User: Which surface of the target, an SH3 domain-containing protein from Actinoplanes, does this nanobody cover?
Target: MRARTGAALAAITLATGGLVATTASPAAASCSHAHSFLDGYIGFISGTDAALRVGPHHTGTACRIVDRAYYGDAAQYHCYTSGSTYNGWSTWTWVYVPSLNKSGWVNDALLYGRGAVEEC
Starting nanobody: QVQLVESGGGLVQAGGSLRLSCAASGSTSSIDIVGWYRQAPGKERELVAAILVSAGPTYYADSVKGRFTISRDNAKNTVYLQMNSLKPEDTAVYYCAAREYRSGFKYWGQGTQVTVSS

Here is the predicted structure of the unmutated complex.
């Protein structure tokens, strides 16, 4: 009798259970997004003018601007998320700008190194 | 892939000066931002100064503005922190850190002790 023990990867059977019938609405852009201090590396504004916004969207539901930072201003990068696309970049970083003593979402196209590396 | 080595720390009297060096070796062409951090006993690590090595913008914490100057020597892949008018409150272990472009991976040095006596 030959017994062969094959290493079989156990397939994780994801039972996608019965879908609750949801009226799936298009995801609306939201100006309320969680953030946390995950990265913390200091970077710099690369755009001539960069809006700090209450949420990661500049179009669709354009999120209110809290303040503006300018080229060469230091910015502490905290974490990134997805949002509206600006200059080919759909990721936004929550930053603290010491010269303003304010925080907000900035599109990664406007940040040296393209913002934070840790997703919120 | 990148090693950072701090040097230039030591014991100095209040009002004195020190220059810290952060020498980078290895795959350094991908480093865009270098910062100096410090950690005093019982306190959290804090950013002191930073420089964008390719273009020159600098940052200073309010506690060190006008006393500390960050600079770079491109030929030596070295970033300096000139520390003037030192105070006992500047006593800490000073670390340099470098951020790799695009990936954001952070490299840290081992630290150099600065002690400012009254």
């Amino acid at each position: 009798m030959r017994a062969r023990t094959g290493a079989a990867l156990a397939a994780i059977t994801l039972a996608t259970g019965g879908l609750v019938a949801t009226t799936a609405s298009p995801a609306a852009a939201s100006c309320s997004h969680a953030h946390s201090f995950l990265d913390g590396y200091i970077g710099f504004i690369s755009g001539t003018d960069a809006a700090l916004r209450v949420g990661p969207h500049h179009t669709g539901t354009a999120c209110r601007i809290v303040d503006r930072a300018y080229y060469g201003d230091a910015a502490q990068y905290h974490c990134y998320t997805s949002g509206s696309t600006y200059n080919g970049w759909s990721t936004w970083t929550w930053v603290y700008v010491p010269s303003l003593n304010k925080s907000g979402w900035v599109n990664d196209a406007l940040l040296y190194g393209r913002g934070a590396v840790e997703e919120c | 892939q990148v090693q950072l080595v701090e040097s230039g720390g030591g014991l100095v009297q209040a009002g004195g000066s020190l220059r810290l060096s952060c020498a980078a070796s290895g795959s350094t062409s991908s480093i865009d931002i270098v910062g100096w951090y410090r950690q005093a006993p019982g306190k959290e690590r804090e950013l002191v100064a930073a420089i964008l090595v390719s273009a020159g913008p600098t940052y200073y914490a309010d506690s060190v503005k006008g006393r500390f100057t960050i600079s770079r020597d491109n030929a030596k892949n070295t970033v300096y922190l000139q520390m003037n008018s030192l105070k006992p409150e500047d006593t800490a272990v000073y670390y340099c850190a470098a951020r790799e472009y695009r990936s954001g991976f952070k490299y840290w040095g081992q630290g150099t002790q600065v002690t400012v006596s009254s």

Expert: It covers a largely hydrophobic strand carrying the target's Tyr41, Ile42 and Phe44, along with nearby Asp39, Ala74, Pro98 and Tyr112. Numbering is sequential along each chain, with no antibody scheme. The structures and the effect of every change are computed predictions, not measurements.

User: With the starting nanobody as the template, how does p.Ile33Val fare? In CDR1, Ile33 touches the target's Tyr41, Gly43 and Phe44, and its backbone hydrogen-bonds to Tyr41.

Expert: It ranks higher and becomes the template. Valine keeps everything but the Gly43 contact, so a smaller branched side chain seems sufficient, though the contacts don't explain the gain.

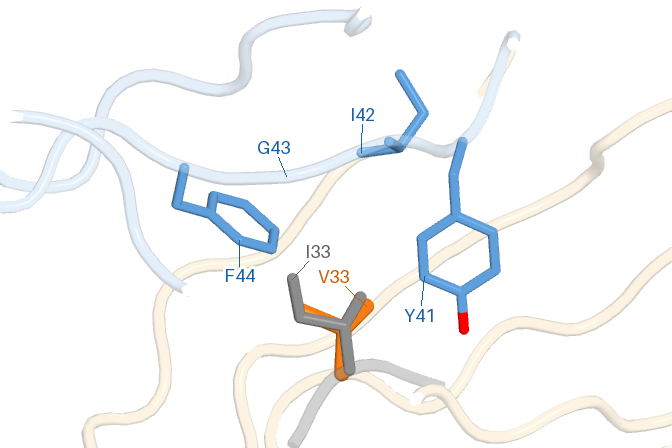
The p.Ile33Val change beside target Tyr41, Ile42 and Phe44, with the old side chain gray, the new one orange and target residues blue. Here and below, any dashes link polar atoms that lie close in one sampled model; the description keeps to bonds found in a majority of the models.

User: What about p.Tyr59Arg in CDR2? Tyr59 lies against the target's Ile42, Phe44, Ala74 and Pro98.

Expert: That candidate ranks far lower, with no reliable docking. A flexible, charged side chain probably suits this nonpolar patch less than a ring does.

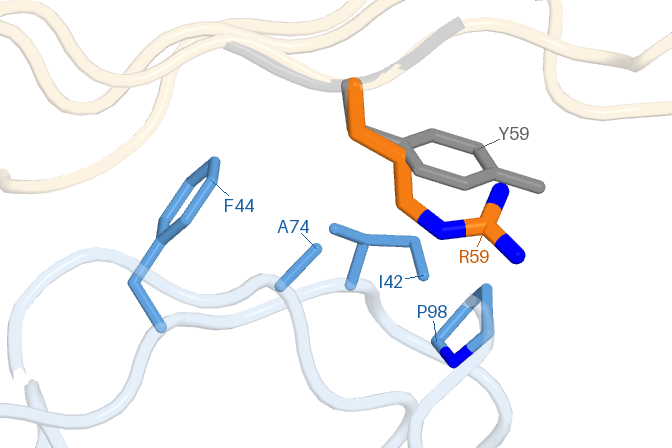
The p.Tyr59Arg variant overlaid on the template's pose, near target Ile42, Phe44, Ala74 and Pro98.

User: In CDR3, Arg99 touches the target's Tyr41 and Tyr77, with backbone-mediated hydrogen bonds to Tyr41 and Gly115. What does p.Arg99Gln do?

Expert: It ranks higher and is carried forward. Gln99 rests against target Tyr41 and Ile42 and hydrogen-bonds to the Ile42 backbone, which may suit a shorter, neutral amide. The pose also shifts: the binder's Asp32 gains a hydrogen bond to Tyr41, while its Val33 leaves Tyr41 and its Tyr59 leaves Phe44.

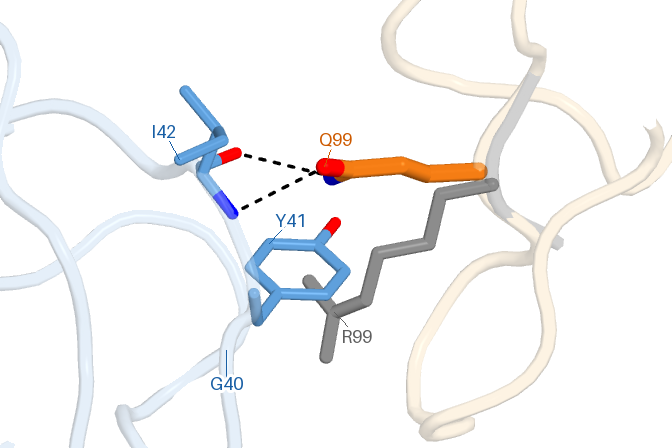
The p.Arg99Gln change near target Gly40, Tyr41 and Ile42, with the old binder overlaid on the new pose.

User: And p.Leu52Tyr? This CDR2 leucine meets the target's Phe44 and Tyr112.

Expert: The ranking falls a long way. Tyrosine reaches the same partners, but the binder's Val33 loses Phe44, and its Tyr101 and Arg102 lose target Gly113. The larger ring may push neighboring loops out of place.

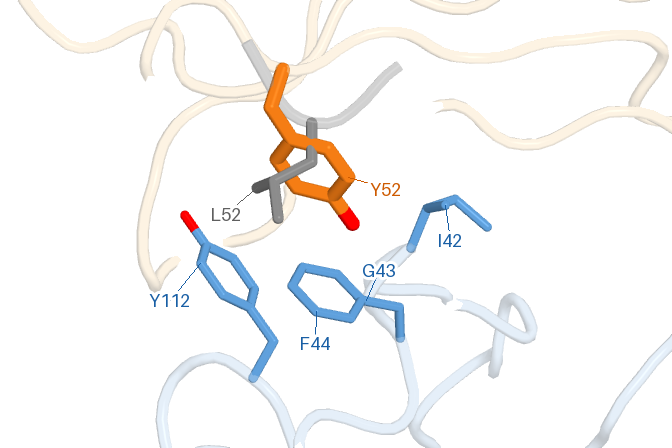
The p.Leu52Tyr change beside target Phe44 and Tyr112.

User: Ala50 in CDR2 only grazes the target's Ile42 and Phe44. How does p.Ala50Tyr compare?

Expert: It ranks much lower, and its placement is uncertain. Light contact need not mean spare room, and a ring probably crowds the strand.

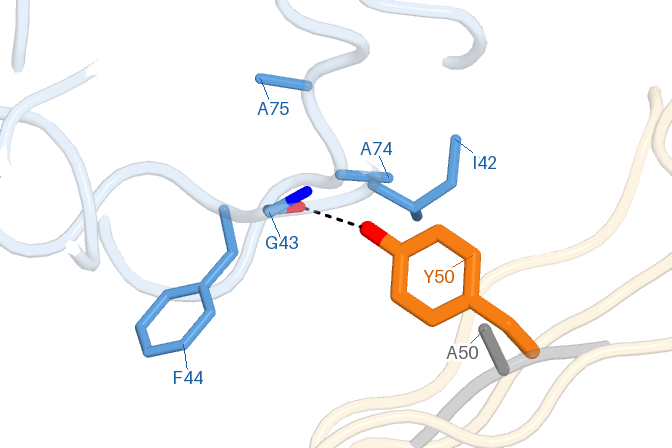
The p.Ala50Tyr change near target Ile42, Gly43 and Phe44.

User: What about p.Val33Tyr+p.Ala50Leu? Val33 touches the target's Phe44, and Ala50 brushes Ile42 and Phe44.

Expert: The pair ranks far lower and yields no dependable pose. Both add bulk near Phe44, so crowding is plausible, but neither can be blamed individually.

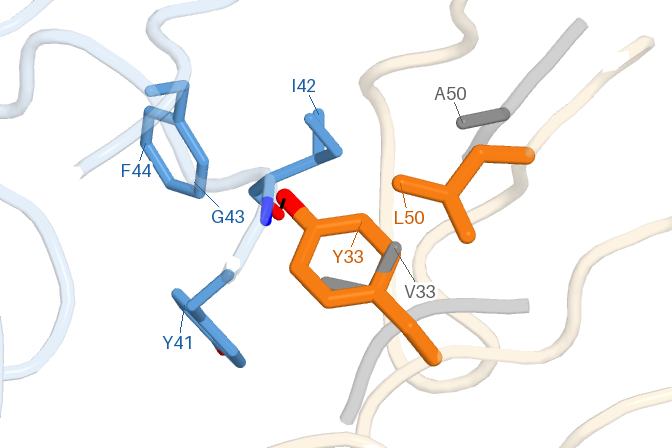
The p.Val33Tyr+p.Ala50Leu changes near target Tyr41, Ile42 and Phe44.

User: Tyr59 now rests on the target's Ala74 and Pro98. What happens with p.Tyr59Asp?

Expert: This ranks far below the template. Asp59 hydrogen-bonds to the target's Ala74 backbone, but loses Pro98 and sits close to target Asp73. Charge repulsion may compound the loss of the ring.

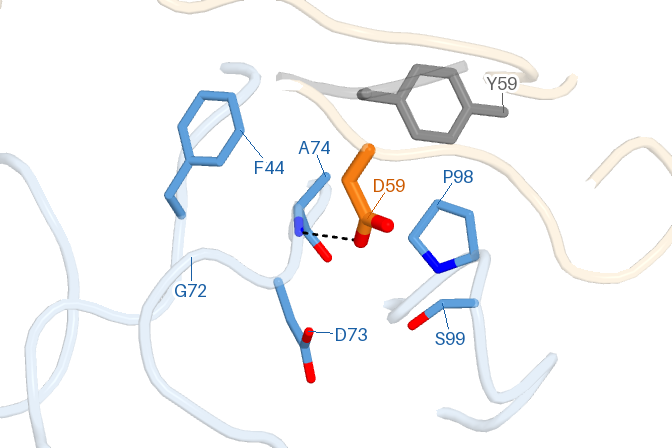
The p.Tyr59Asp change near target Asp73, Ala74 and Pro98.

User: How about p.Ser30Gly+p.Gly104His? Ser30 in CDR1 has no consistent target contact, and Gly104 in CDR3 skims the target's Val117.

Expert: Together they rank higher, giving a new template. His104 hydrogen-bonds to target Asp39 and nestles against it, Tyr41, Ala116 and Val117, while the binder's Tyr101 and Arg102 leave target Gly113. Gly30 makes no steady contact. Filling space at 104 is a plausible explanation, though neither change is assessed alone.

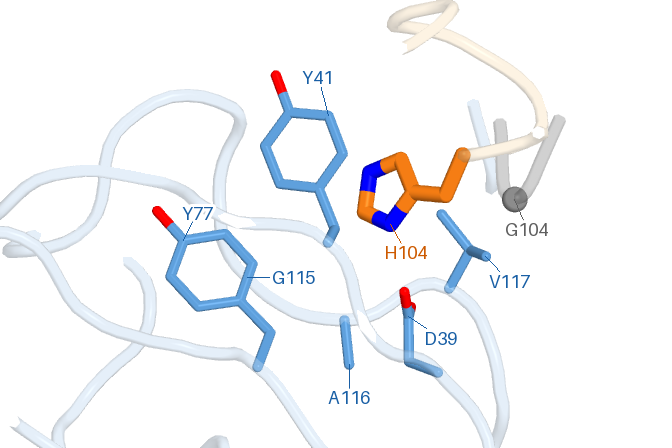
The p.Gly104His change among target Asp39, Tyr41, Ala116 and Val117.

User: What does p.Tyr59Val do where tyrosine meets the target's Ala74 and Pro98?

Expert: It ranks lower. Valine keeps Ala74 but loses Pro98, suggesting that hydrophobic character without reach is insufficient.

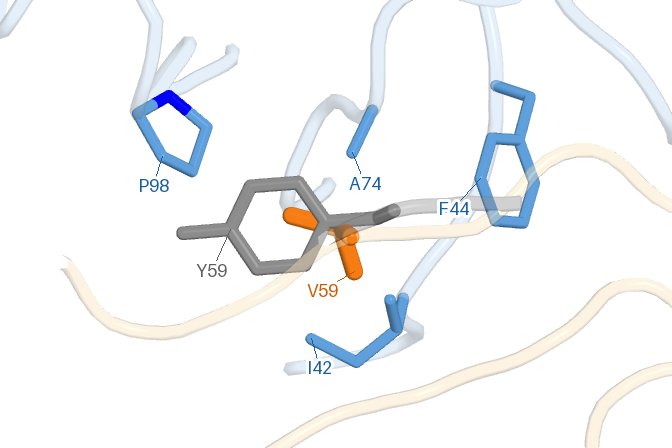
The p.Tyr59Val change near target Ala74 and Pro98.

User: And p.Tyr59Asn, replacing that same ring?

Expert: The candidate ranks much lower, without a trustworthy pose. A small polar amide likely cannot replace the ring's broad surface, even though it carries no charge.

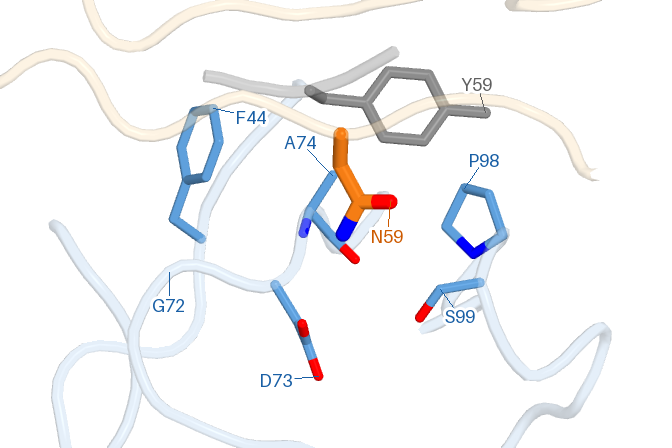
The p.Tyr59Asn change near target Asp73, Ala74 and Pro98.

User: How does p.Tyr59Gln fare at that Ala74 and Pro98 contact?

Expert: It too ranks far lower. Gln59 touches target Ile42 and Ala74 and hydrogen-bonds to the Gly43 backbone, but misses Pro98. The binder's His104 also loses its hydrogen bond to target Asp39. The new contacts apparently cannot make up for the ring.

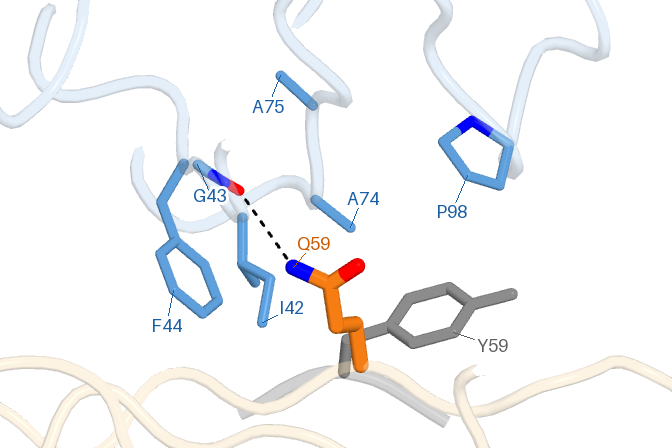
The p.Tyr59Gln change near target Ile42, Gly43, Ala74 and Pro98.

User: What about p.Tyr59Asp on the present template, where tyrosine still touches both residues?

Expert: Again it ranks far lower. Asp59 touches only target Ala74, with no close approach to Asp73 this time. Lost ring packing therefore looks like a more general explanation than repulsion.

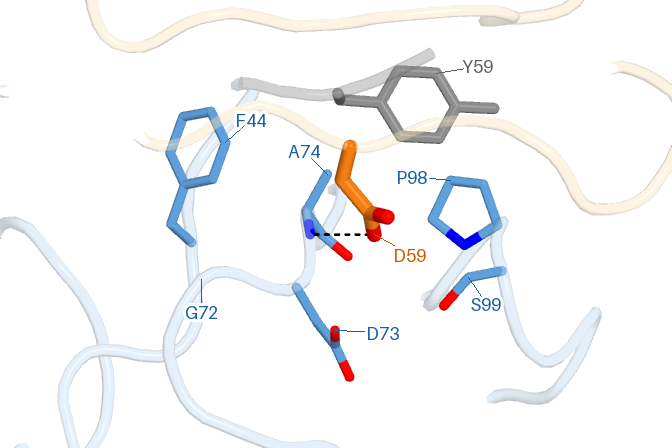
The p.Tyr59Asp change near target Asp73, Ala74 and Pro98.

User: His104 hydrogen-bonds to the target's Asp39 and also touches Tyr41, Ala116 and Val117. What comes of p.His104Leu?

Expert: The ranking is essentially unchanged, and the template keeps histidine. Leu104 lies against target Asp39, Val117 and Glu118 without that hydrogen bond. Occupying the space may matter more than the bond, although new contacts elsewhere could be compensating.

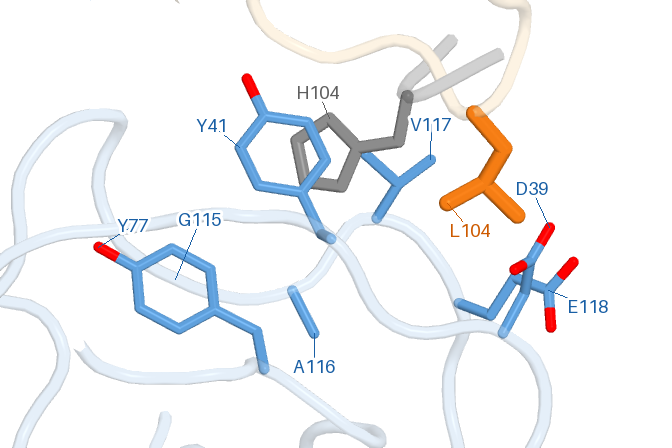
The p.His104Leu change near target Asp39, Val117 and Glu118.

User: What about p.Asp32Glu+p.Ile51Phe? Asp32 in CDR1 touches and hydrogen-bonds to the target's Tyr41, and Ile51 in CDR2 grazes Phe44.

Expert: This combination ranks lower. Glu32 keeps the hydrogen bond but loses the packing, Phe51 still hardly reaches Phe44, and the binder's His104 loses target Asp39 and Tyr41. The larger side chains may unsettle the loops, but their effects cannot be separated.

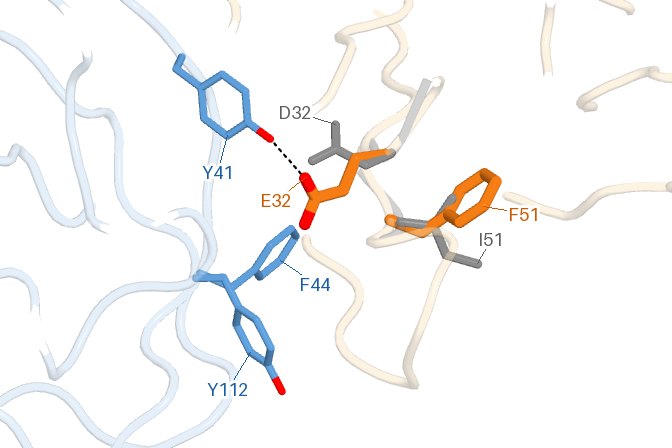
The p.Asp32Glu+p.Ile51Phe changes near target Tyr41 and Phe44.

User: And p.Thr58Ala+p.Lys106Gln? Thr58 in CDR2 brushes the target's Phe44 and Gly72, while Lys106 in CDR3 hydrogen-bonds to its Gly40 backbone.

Expert: That pair ranks much lower. Ala58 grazes only Phe44, Gln106 has no lasting contact, and the binder's His104 loses target Asp39. Losing the lysine's anchor may loosen CDR3, though the change at 58 could also contribute.

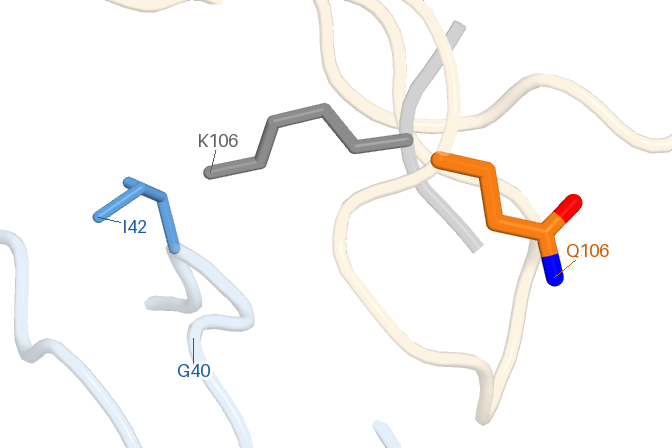
The p.Lys106Gln change near target Gly40 and Ile42.

User: What happens with p.Ala50Arg, where alanine lightly touches the target's Ile42 and Phe44?

Expert: It ranks far lower, and no convincing pose emerges. As with tyrosine, size is a likely problem, here with a charge added beside hydrophobic residues.

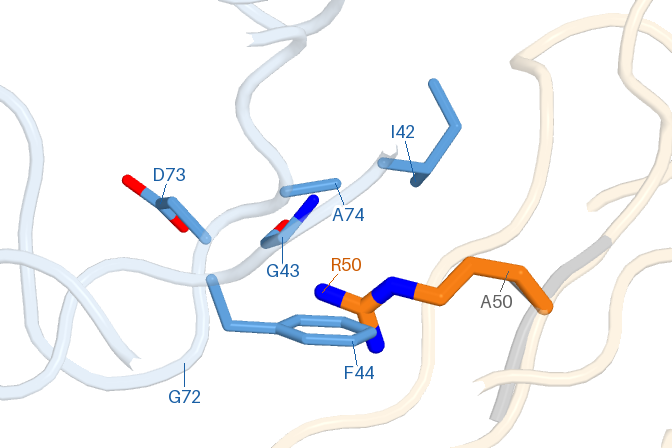
The p.Ala50Arg variant overlaid on the template's pose, near target Ile42, Gly43 and Phe44.

User: Which design comes out best overall?

Expert: The one carrying p.Ser30Gly+p.Ile33Val+p.Arg99Gln+p.Gly104His. It ranks far higher than the starting nanobody, and its interface is predicted with confidence.
Final nanobody: QVQLVESGGGLVQAGGSLRLSCAASGSTSGIDVVGWYRQAPGKERELVAAILVSAGPTYYADSVKGRFTISRDNAKNTVYLQMNSLKPEDTAVYYCAAQEYRSHFKYWGQGTQVTVSS

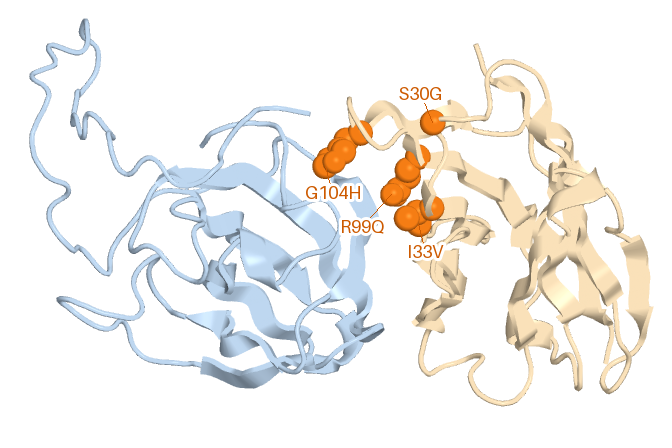
The whole final complex, with the target pale blue, the binder pale orange and side chains that differ from the start as orange spheres.

User: What does this target want from a binder?

Expert: The predictions favor compact nonpolar side chains around the target's Ile42 and Phe44, supplied by the binder's Val33, Leu47, Ala50, Leu52 and Pro57. They favor tyrosine at binder position 59, spanning target Ala74 and Pro98, over every nonaromatic replacement tried.

Along the target's strand, they prefer glutamine to arginine at binder position 99, where it hydrogen-bonds to the Ile42 backbone. Binder position 104 accepts histidine or leucine against target Asp39 and Val117. The binder's Asp32 and Lys106 supply hydrogen bonds to target Tyr41 and the Gly40 backbone, and seem worth keeping, though each is changed only as part of a pair.

The predictions argue against bulky side chains at binder position 50, tyrosine at 52, and trading the ring at 59 for a small, polar or charged group.